Scientist: The site on Gp01 is a largely helical surface where leucines and valines lie among acidic and basic side chains. How can an antibody cover the greasy parts while accommodating both kinds of charge?

The target sequence is: MLRSTMKEGQTMTQSGIDWREVLFDLRRLDLMPKDVARELRGVISEAAVRAYTEEVREPSHVRGELILDLWCEKTGKRREDAPRRPLLLRSNPLARVVRA

The starting antibody Fv is: VH: DVQLQESGPSLVKPSQTLSLTCSVTGDTVSSGWWSWIRKFPGNRLEYMGYVLFYGLTSYNPSLKSRISITRDTSKNQYYLDLNSVTTEDTATYYCANWAFGYWGQGTLVTVSA VL: DIVLTQSPATLSVTPGNSVSLSCRASQSVSTVFHWYQQKSHESPRLLIKAASTRDSGIPSRFSGSGSGTDFTLSINSVETEDFGMYFCQQNRGLTRTFGGGTKLEIK

A model of the two together, with the target as the first chain:
């Protein structure tokens, strides 16, 4: 679990979608990567779904929108409730990590 | 807020094509899952199909040879065309967004000679 | 297609009493399963999503349970505003399907 940390001169902002967790929600519903690919009419291959789940790469915006639509349809969750990861923003050279 | 509104004829003759429009405000039809559902006399609901933001469609197999769902992103509308209708197609037709909360008010279409 | 069978078709209840509505799927839908309410002259309203999660604004007297093939909607202490049609729906299969509905009416 990633802890959010706030330090002077540095802020944490909400990062993009946690694609691994989105796809695991589907897997918990017995939608394996092959099932996800089938539901999306092959626009996203089984291999690509596995790569997103294993965090080898992230989906493009277009593919991400398809995955989110499927996730909403299958889980009943709202789009705004999709899992997200914190994103550490780089600050000026006065970053606390250097001084600590 | 997302709002959906069905429009089109309330009376269609057998063998003709039933054509309905869903006008959407508060969201864009260029993204999301946009569906048609109908409710028959006697309260039976039937899922008819959907269109996605890439124009991908999925239709109920019972309707596949007769149904077409399309969209026009410039007008923010999507459409139902049901060919070769019979009196058994008399129903209240709803457009709905896939996220479980957005339904139009419904429009009754009667098919009779 | 996955067939959803709702029972009973009609359920008569005196306000204040509790009821349970049943929906059975012809094959497993896991929890990709939802409940809708439709009152006269209204569009359907989502009540319960993912088998057991109340949608926003739904009173706590509504609850859902089940997974796989057998699902139950429970209404504790039915109020007069609760009368109407209740439909189950599944999205696990390639084609979304609805149950035939249960009419909840005043006894």
């Amino acid at each position: 679990m990633l802890r959010s940390t706030m330090k002077e001169g540095q802020t944490m902002t909400q990062s993009g979608i946690d694609w691994r967790e989105v796809l695991f929600d589907l897997r918990r519903l017995d939608l394996m990567p092959k099932d996800v690919a089938r539901e999306l009419r092959g626009v996203i291959s089984e291999a690509a779904v596995r790569a997103y789940t294993e965090e080898v790469r992230e989906p493009s915006h277009v593919r991400g929108e398809l995955i989110l639509d499927l996730w909403c349809e299958k889980t009943g969750k709202r789009r705004e409730d999709a899992p997200r990861r914190p994103l550490l923003l780089r600050s000026n050279p006065l970053a606390r990590v250097v001084r600590a | 807020d997302v709002q959906l509104q069905e429009s089109g004829p309330s009376l269609v003759k057998p063998s003709q094509t039933l054509s309905l429009t869903c006008s959407v405000t508060g969201d864009t039809v260029s993204s999301g899952w946009w569906s048609w559902i109908r409710k028959f006399p006697g309260n039976r609901l039937e899922y008819m199909g959907y269109v996605l933001f890439y124009g991908l469609t999925s239709y109920n197999p019972s309707l596949k040879s007769r149904i077409s769902i399309t969209r026009d992103t410039s007008k923010n509308q999507y459409y139902l065309d049901l060919n070769s209708v019979t009196t058994e197609d008399t129903a209240t037709y709803y457009c709905a967004n896939w996220a479980f909360g957005y339904w139009g008010q419904g429009t009754l279409v009667t098919v009779s000679a | 297609d996955i067939v959803l069978t709702q029972s009973p078709a009609t359920l008569s209840v005196t306000p204040g009493n509790s009821v349970s509505l049943s929906c059975r799927a012809s094959q497993s839908v896991s929890t990709v399963f939802h409940w809708y309410q439709q009152k006269s002259h209204e569009s359907p309203r989502l009540l319960i999503k993912a088998a057991s999660t109340r949608d926003s604004g739904i009173p706590s007297r509504f609850s859902g349970s089940g997974s796989g093939t057998d699902f139950t909607l429970s209404i504790n202490s039915v109020e007069t505003e609760d009368f109407g049609m209740y439909f189950c729906q599944q999205n696990r299969g390639l084609t979304r399907t609805f149950g035939g509905g249960t009419k909840l009416e005043i006894k």

Colleague: Every structure and binding effect we discuss is computed, not measured. H: marks the heavy chain and L: the light chain, each numbered sequentially, and target residues have no prefix. At the start, heavy-chain aromatics lie against the helix spanning V62 to E73, while the light chain reaches L29, D30, E73 and K74.

Scientist: I need a binder at least as good as the parent sequence, meaning the best so far. Does L:S30D clear that bar?

Colleague: No, it is predicted to fall short. L:S30, in CDR-L1, only grazes R28, L29 and D30, and the variant has no reliable pose. Repulsion from D30 may outweigh any attraction to R28.

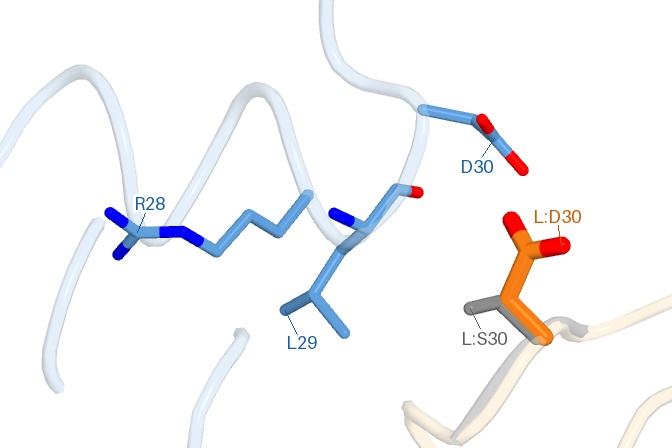
L:S30D near R28, L29 and D30, overlaid on the parent's pose, with the old side chain gray, the new one orange and target residues blue. Only one of the repeated predictions is pictured each time, with dashes for its possible hydrogen bonds; only those that persist from model to model count as bonds in the text.

Scientist: How does binding shift, if at all, with L:T31W?

Colleague: It shifts downward in the prediction. L:T31 just brushes L29, and with tryptophan the complex cannot be placed with confidence. Perhaps the large ring lacks room.

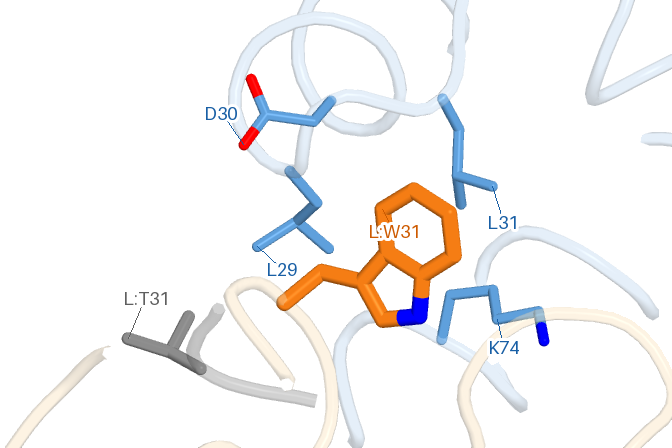
L:T31W overlaid on the parent's pose, with L29, D30, L31 and K74.

Scientist: Does L:V32D + L:G93K make this a weaker binder?

Colleague: Yes, it is predicted to be weaker. L:V32 rests against L29 and K74, while L:G93, in CDR-L3, skims E39 and K74. No dependable pose emerges. Putting a charge against leucine could be costly, but neither mutation can be blamed alone.

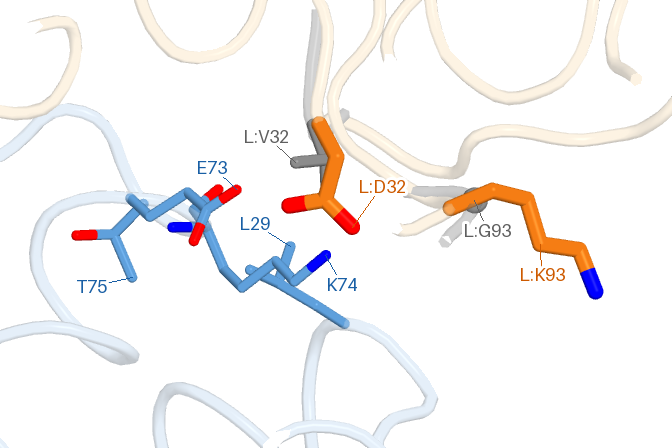
L:V32D + L:G93K overlaid on the parent's pose, with L29, E73, K74 and T75.

Scientist: Rate H:F53S: helps, hurts, or neutral?

Colleague: It helps predicted binding and becomes the parent sequence. The CDR-H2 phenylalanine lies across V62, E65 and L66. Serine gives that up and hydrogen bonds to D69, while H:L56 gains contact with V43. A smaller residue may let the loop settle more closely.

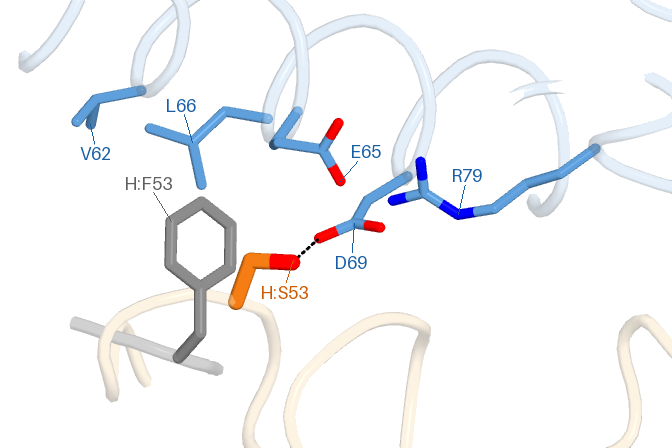
H:F53S with V62, E65, L66, D69 and R79.

Scientist: Does H:G32D bring about stronger binding than the parent's?

Colleague: No, predicted binding weakens sharply. H:G32, in CDR-H1, hydrogen bonds to D69 through its backbone. The variant's pose is uncertain, but aspartate would plausibly crowd that approach and repel D69.

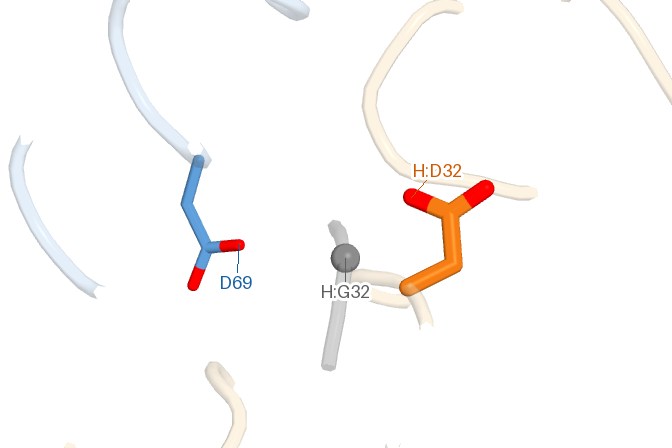
H:G32D overlaid on the parent's pose, beside D69.

Scientist: Does L:N91S at least equal the parent?

Colleague: Yes, it is predicted to surpass it, so it carries forward. Serine loses this CDR-L3 asparagine's hydrogen bond to the E73 backbone, but keeps those to the E73 side chain and K74. Next door, L:R92 gains a bond to the L29 backbone and is no longer close to the like-charged R38, which may explain the benefit.

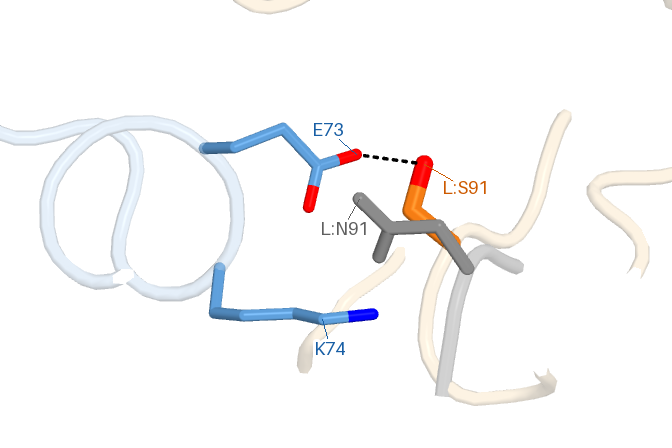
L:N91S with E73 and K74.

Scientist: Which way, if any, does L:G93S move binding?

Colleague: Predicted binding doesn't move, and glycine stays. Glycine skims E39 and K74, and serine only E39, so the hydroxyl appears to add little.

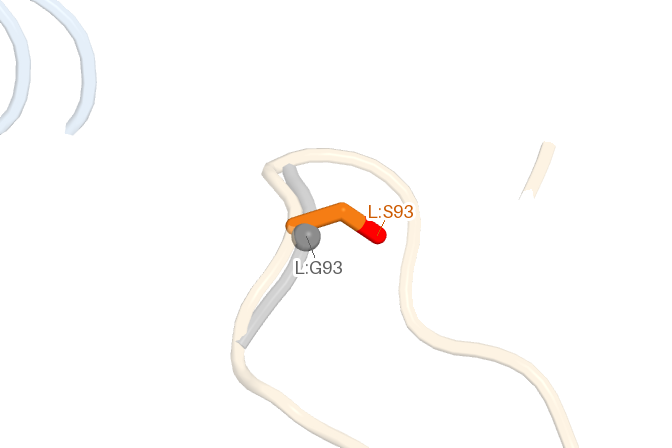
L:G93S, with no target residue close enough to draw.

Scientist: I wonder whether H:L52M + L:R92K makes the binder weaker.

Colleague: Not weaker; it is predicted to be stronger, and both mutations join the parent. In CDR-H2, leucine contacts only L66, whereas flexible methionine reaches L40, L66 and D69. H:Y54 also picks up L66.

In CDR-L3, lysine loses arginine's salt bridge with D35 and its bond to the L29 backbone. It still lies against D30 and L31, keeps the bond to the D30 backbone, and bonds to K74 through its own backbone. Fuller hydrophobic packing is a plausible cause, but the two contributions cannot be separated.

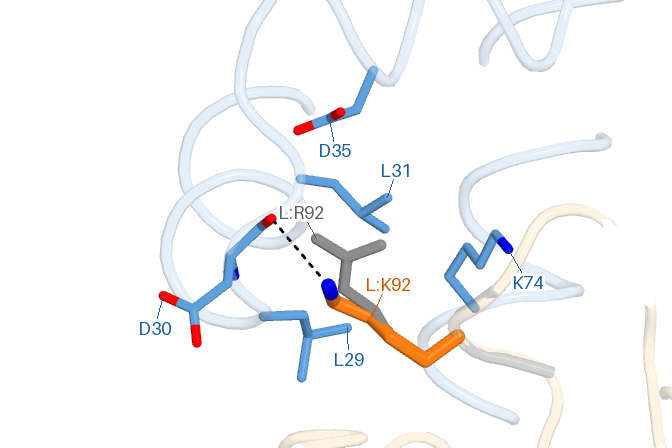
L:R92K with L29, D30, L31, D35 and K74.

Scientist: How would you rate L:L94D?

Colleague: It hurts predicted binding. The CDR-L3 leucine lies against R38 and E39. Aspartate forms a salt bridge with R38 but sits near the negative E39, and L:K92 loses its backbone bond to K74. The new ion pair apparently cannot cover those costs.

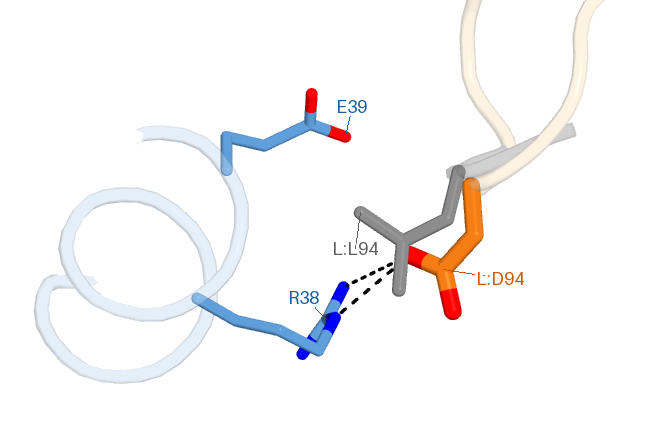
L:L94D with R38 and E39.

Scientist: Does H:Y102F give stronger binding?

Colleague: No, predicted binding matches the parent, which stands. Neither ring at this CDR-H3 position keeps steady contact with the target, so the hydroxyl probably matters little.

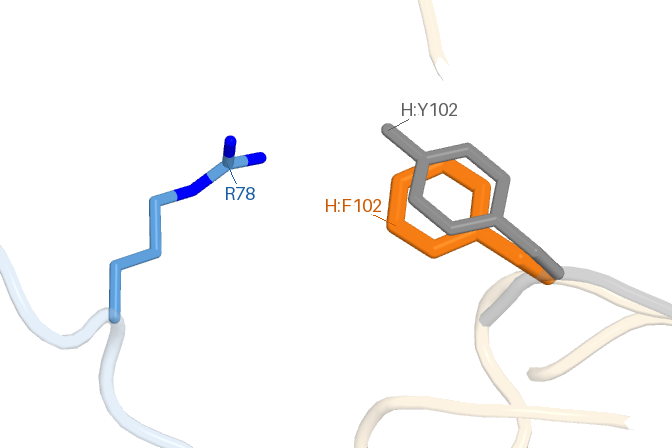
H:Y102F with R78.

Scientist: Is H:S58G at least as good as the parent?

Colleague: Yes, it is predicted to be better, and it is kept. Both residues at this CDR-H2 position only brush R41, and L:S91 loses its hydrogen bond to E73. The contacts don't explain the gain.

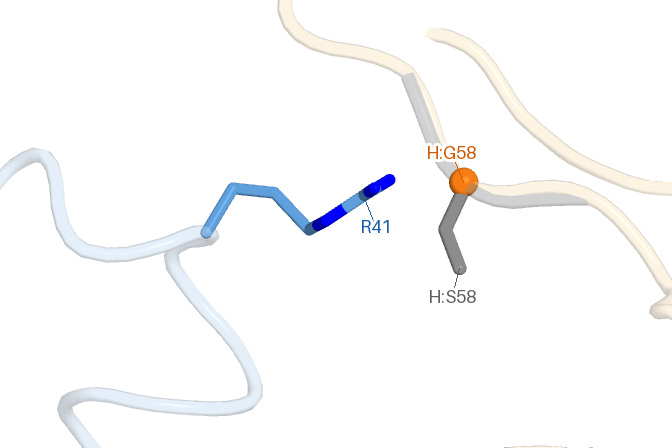
H:S58G beside R41.

Scientist: Is there any shift in binding with H:Y54I?

Colleague: None is predicted, so tyrosine stays. The CDR-H2 ring covers V62 and E65, while isoleucine covers V62 and L66. H:S53 gains contact with E65, and H:W98 and L:S91 gain hydrogen bonds to E73, without net benefit. Either nonpolar surface seems adequate over V62.

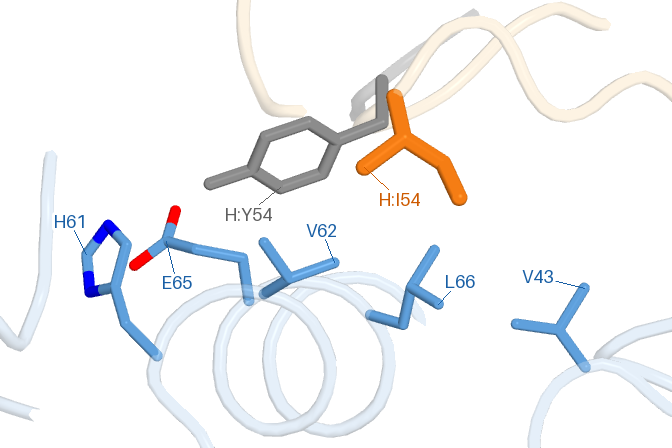
H:Y54I with V43, H61, V62, E65 and L66.

Scientist: Does H:S53G leave us with a weaker binder?

Colleague: Not weaker, just equivalent in the prediction, and serine remains. Serine hydrogen bonds to D69 through both side chain and backbone. Glycine only grazes L66 and D69, while H:W98 gains contact with G76. This suggests that serine's advantage over phenylalanine owes more to smallness than to hydrogen bonding.

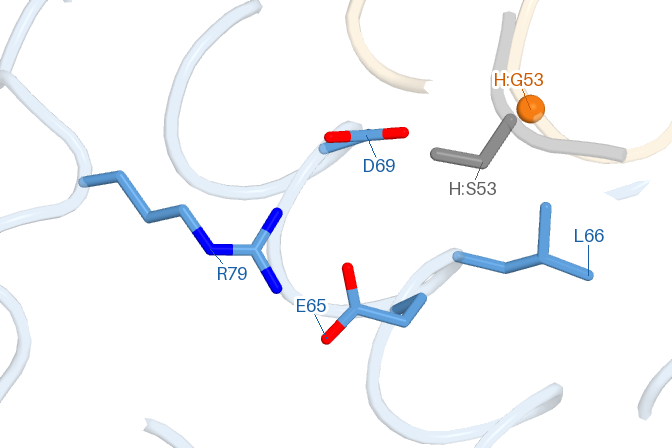
H:S53G with E65, L66, D69 and R79.

Scientist: Rate L:R96G: helpful, harmful, or neutral?

Colleague: Harmful to predicted binding. This CDR-L3 arginine forms salt bridges with E39 and E73, despite having K74 nearby. Glycine makes no lasting contact, and L:K92 loses its bond to the D30 backbone. New backbone bonds from L:G93 to K74 and from L:L94 to E39 seem unable to replace the charge pairing.

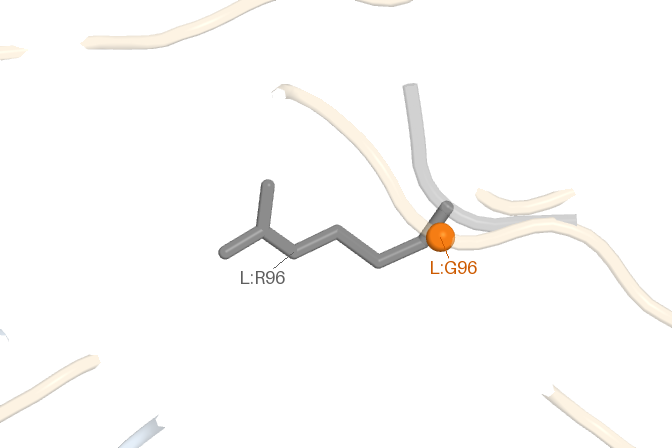
L:R96G, with the old binder overlaid on the new pose and no target residue close enough to draw.

Scientist: Does H:A99Y strengthen binding?

Colleague: No, predicted binding is about level, so the parent is unchanged. The CDR-H3 alanine just brushes E73, while tyrosine settles against C72. There seems to be room for a ring but little reward.

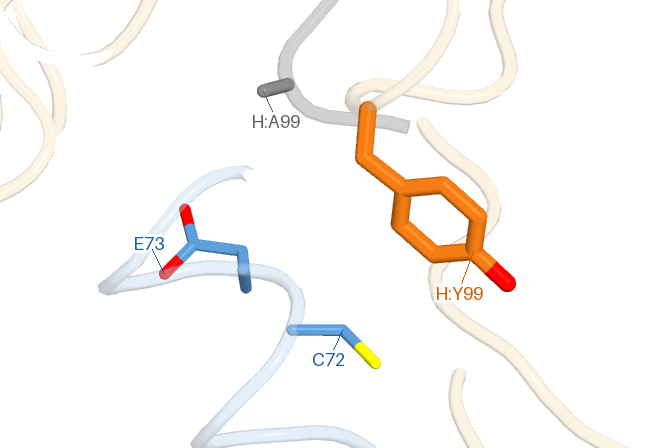
H:A99Y with C72 and E73.

Scientist: Does H:S53I + L:L94T clear the bar set by the parent?

Colleague: No, it is predicted to fall far short. Isoleucine presses against E65, L66 and D69 without serine's hydrogen bonds, and threonine only skims R38 and E39, which leucine covers. Renewed bulk in CDR-H2 and lost packing in CDR-L3 could both contribute, but their shares are unknown.

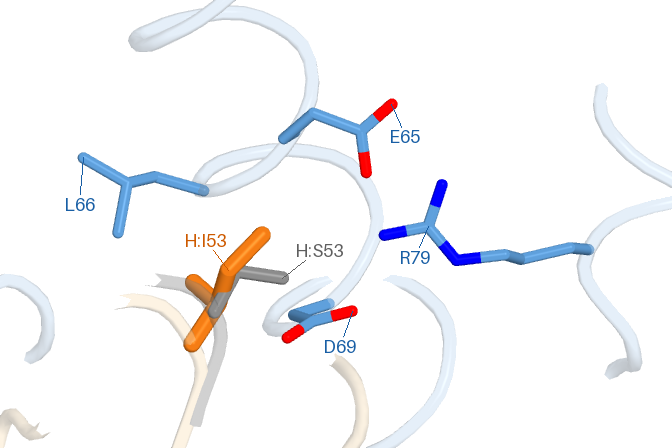
H:S53I with E65, L66, D69 and R79.

Scientist: How does binding shift, if at all, with H:W33Y?

Colleague: It isn't predicted to shift, and tryptophan stays. Both CDR-H1 rings lie against D69, L70 and E73, so the smaller aromatic appears sufficient.

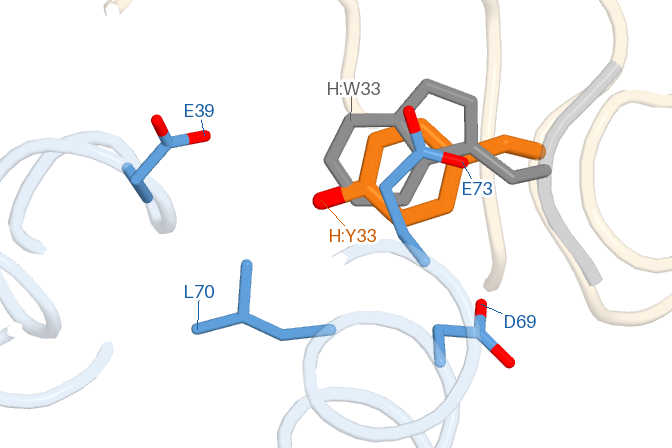
H:W33Y with E39, D69, L70 and E73.

Scientist: Which design comes out best overall?

Colleague: The one carrying H:L52M + H:F53S + H:S58G + L:N91S + L:R92K. It is predicted to bind far better than the starting antibody, with a confidently modelled interface.

Its sequence is: VH: DVQLQESGPSLVKPSQTLSLTCSVTGDTVSSGWWSWIRKFPGNRLEYMGYVMSYGLTGYNPSLKSRISITRDTSKNQYYLDLNSVTTEDTATYYCANWAFGYWGQGTLVTVSA VL: DIVLTQSPATLSVTPGNSVSLSCRASQSVSTVFHWYQQKSHESPRLLIKAASTRDSGIPSRFSGSGSGTDFTLSINSVETEDFGMYFCQQSKGLTRTFGGGTKLEIK

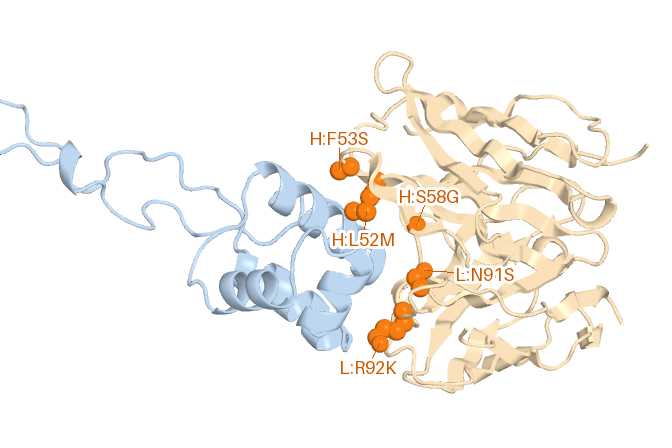
The whole final complex, with the target pale blue, the binder pale orange and side chains that differ from the start as orange spheres.

Scientist: What does this target want from a binder?

Colleague: Along the helix bearing D69, the predictions favor close approach by small residues: glycine at H:32, and serine or glycine at H:53. Around them they favor nonpolar cover, with tryptophan or tyrosine at H:33 over L70, tyrosine or isoleucine at H:54 over V62, and H:L56 against L40 and V43. H:M52 spans L40 and L66, though its benefit appears only together with L:K92. Glycine is preferred to serine at H:58 for unclear reasons.

On the light chain, they favor arginine at L:96 to pair with E39 and E73, leucine at L:94 across R38 and E39, and serine at L:91 beside K74. L:V32 covers L29, while L:K92 lies along D30 and L31.

They disfavor aspartate close to the target's own acids, as at H:32, L:30 and L:94, even when a basic partner is within reach. They also disfavor bulky rings at H:53 and L:31, and stripping the side chain from L:96.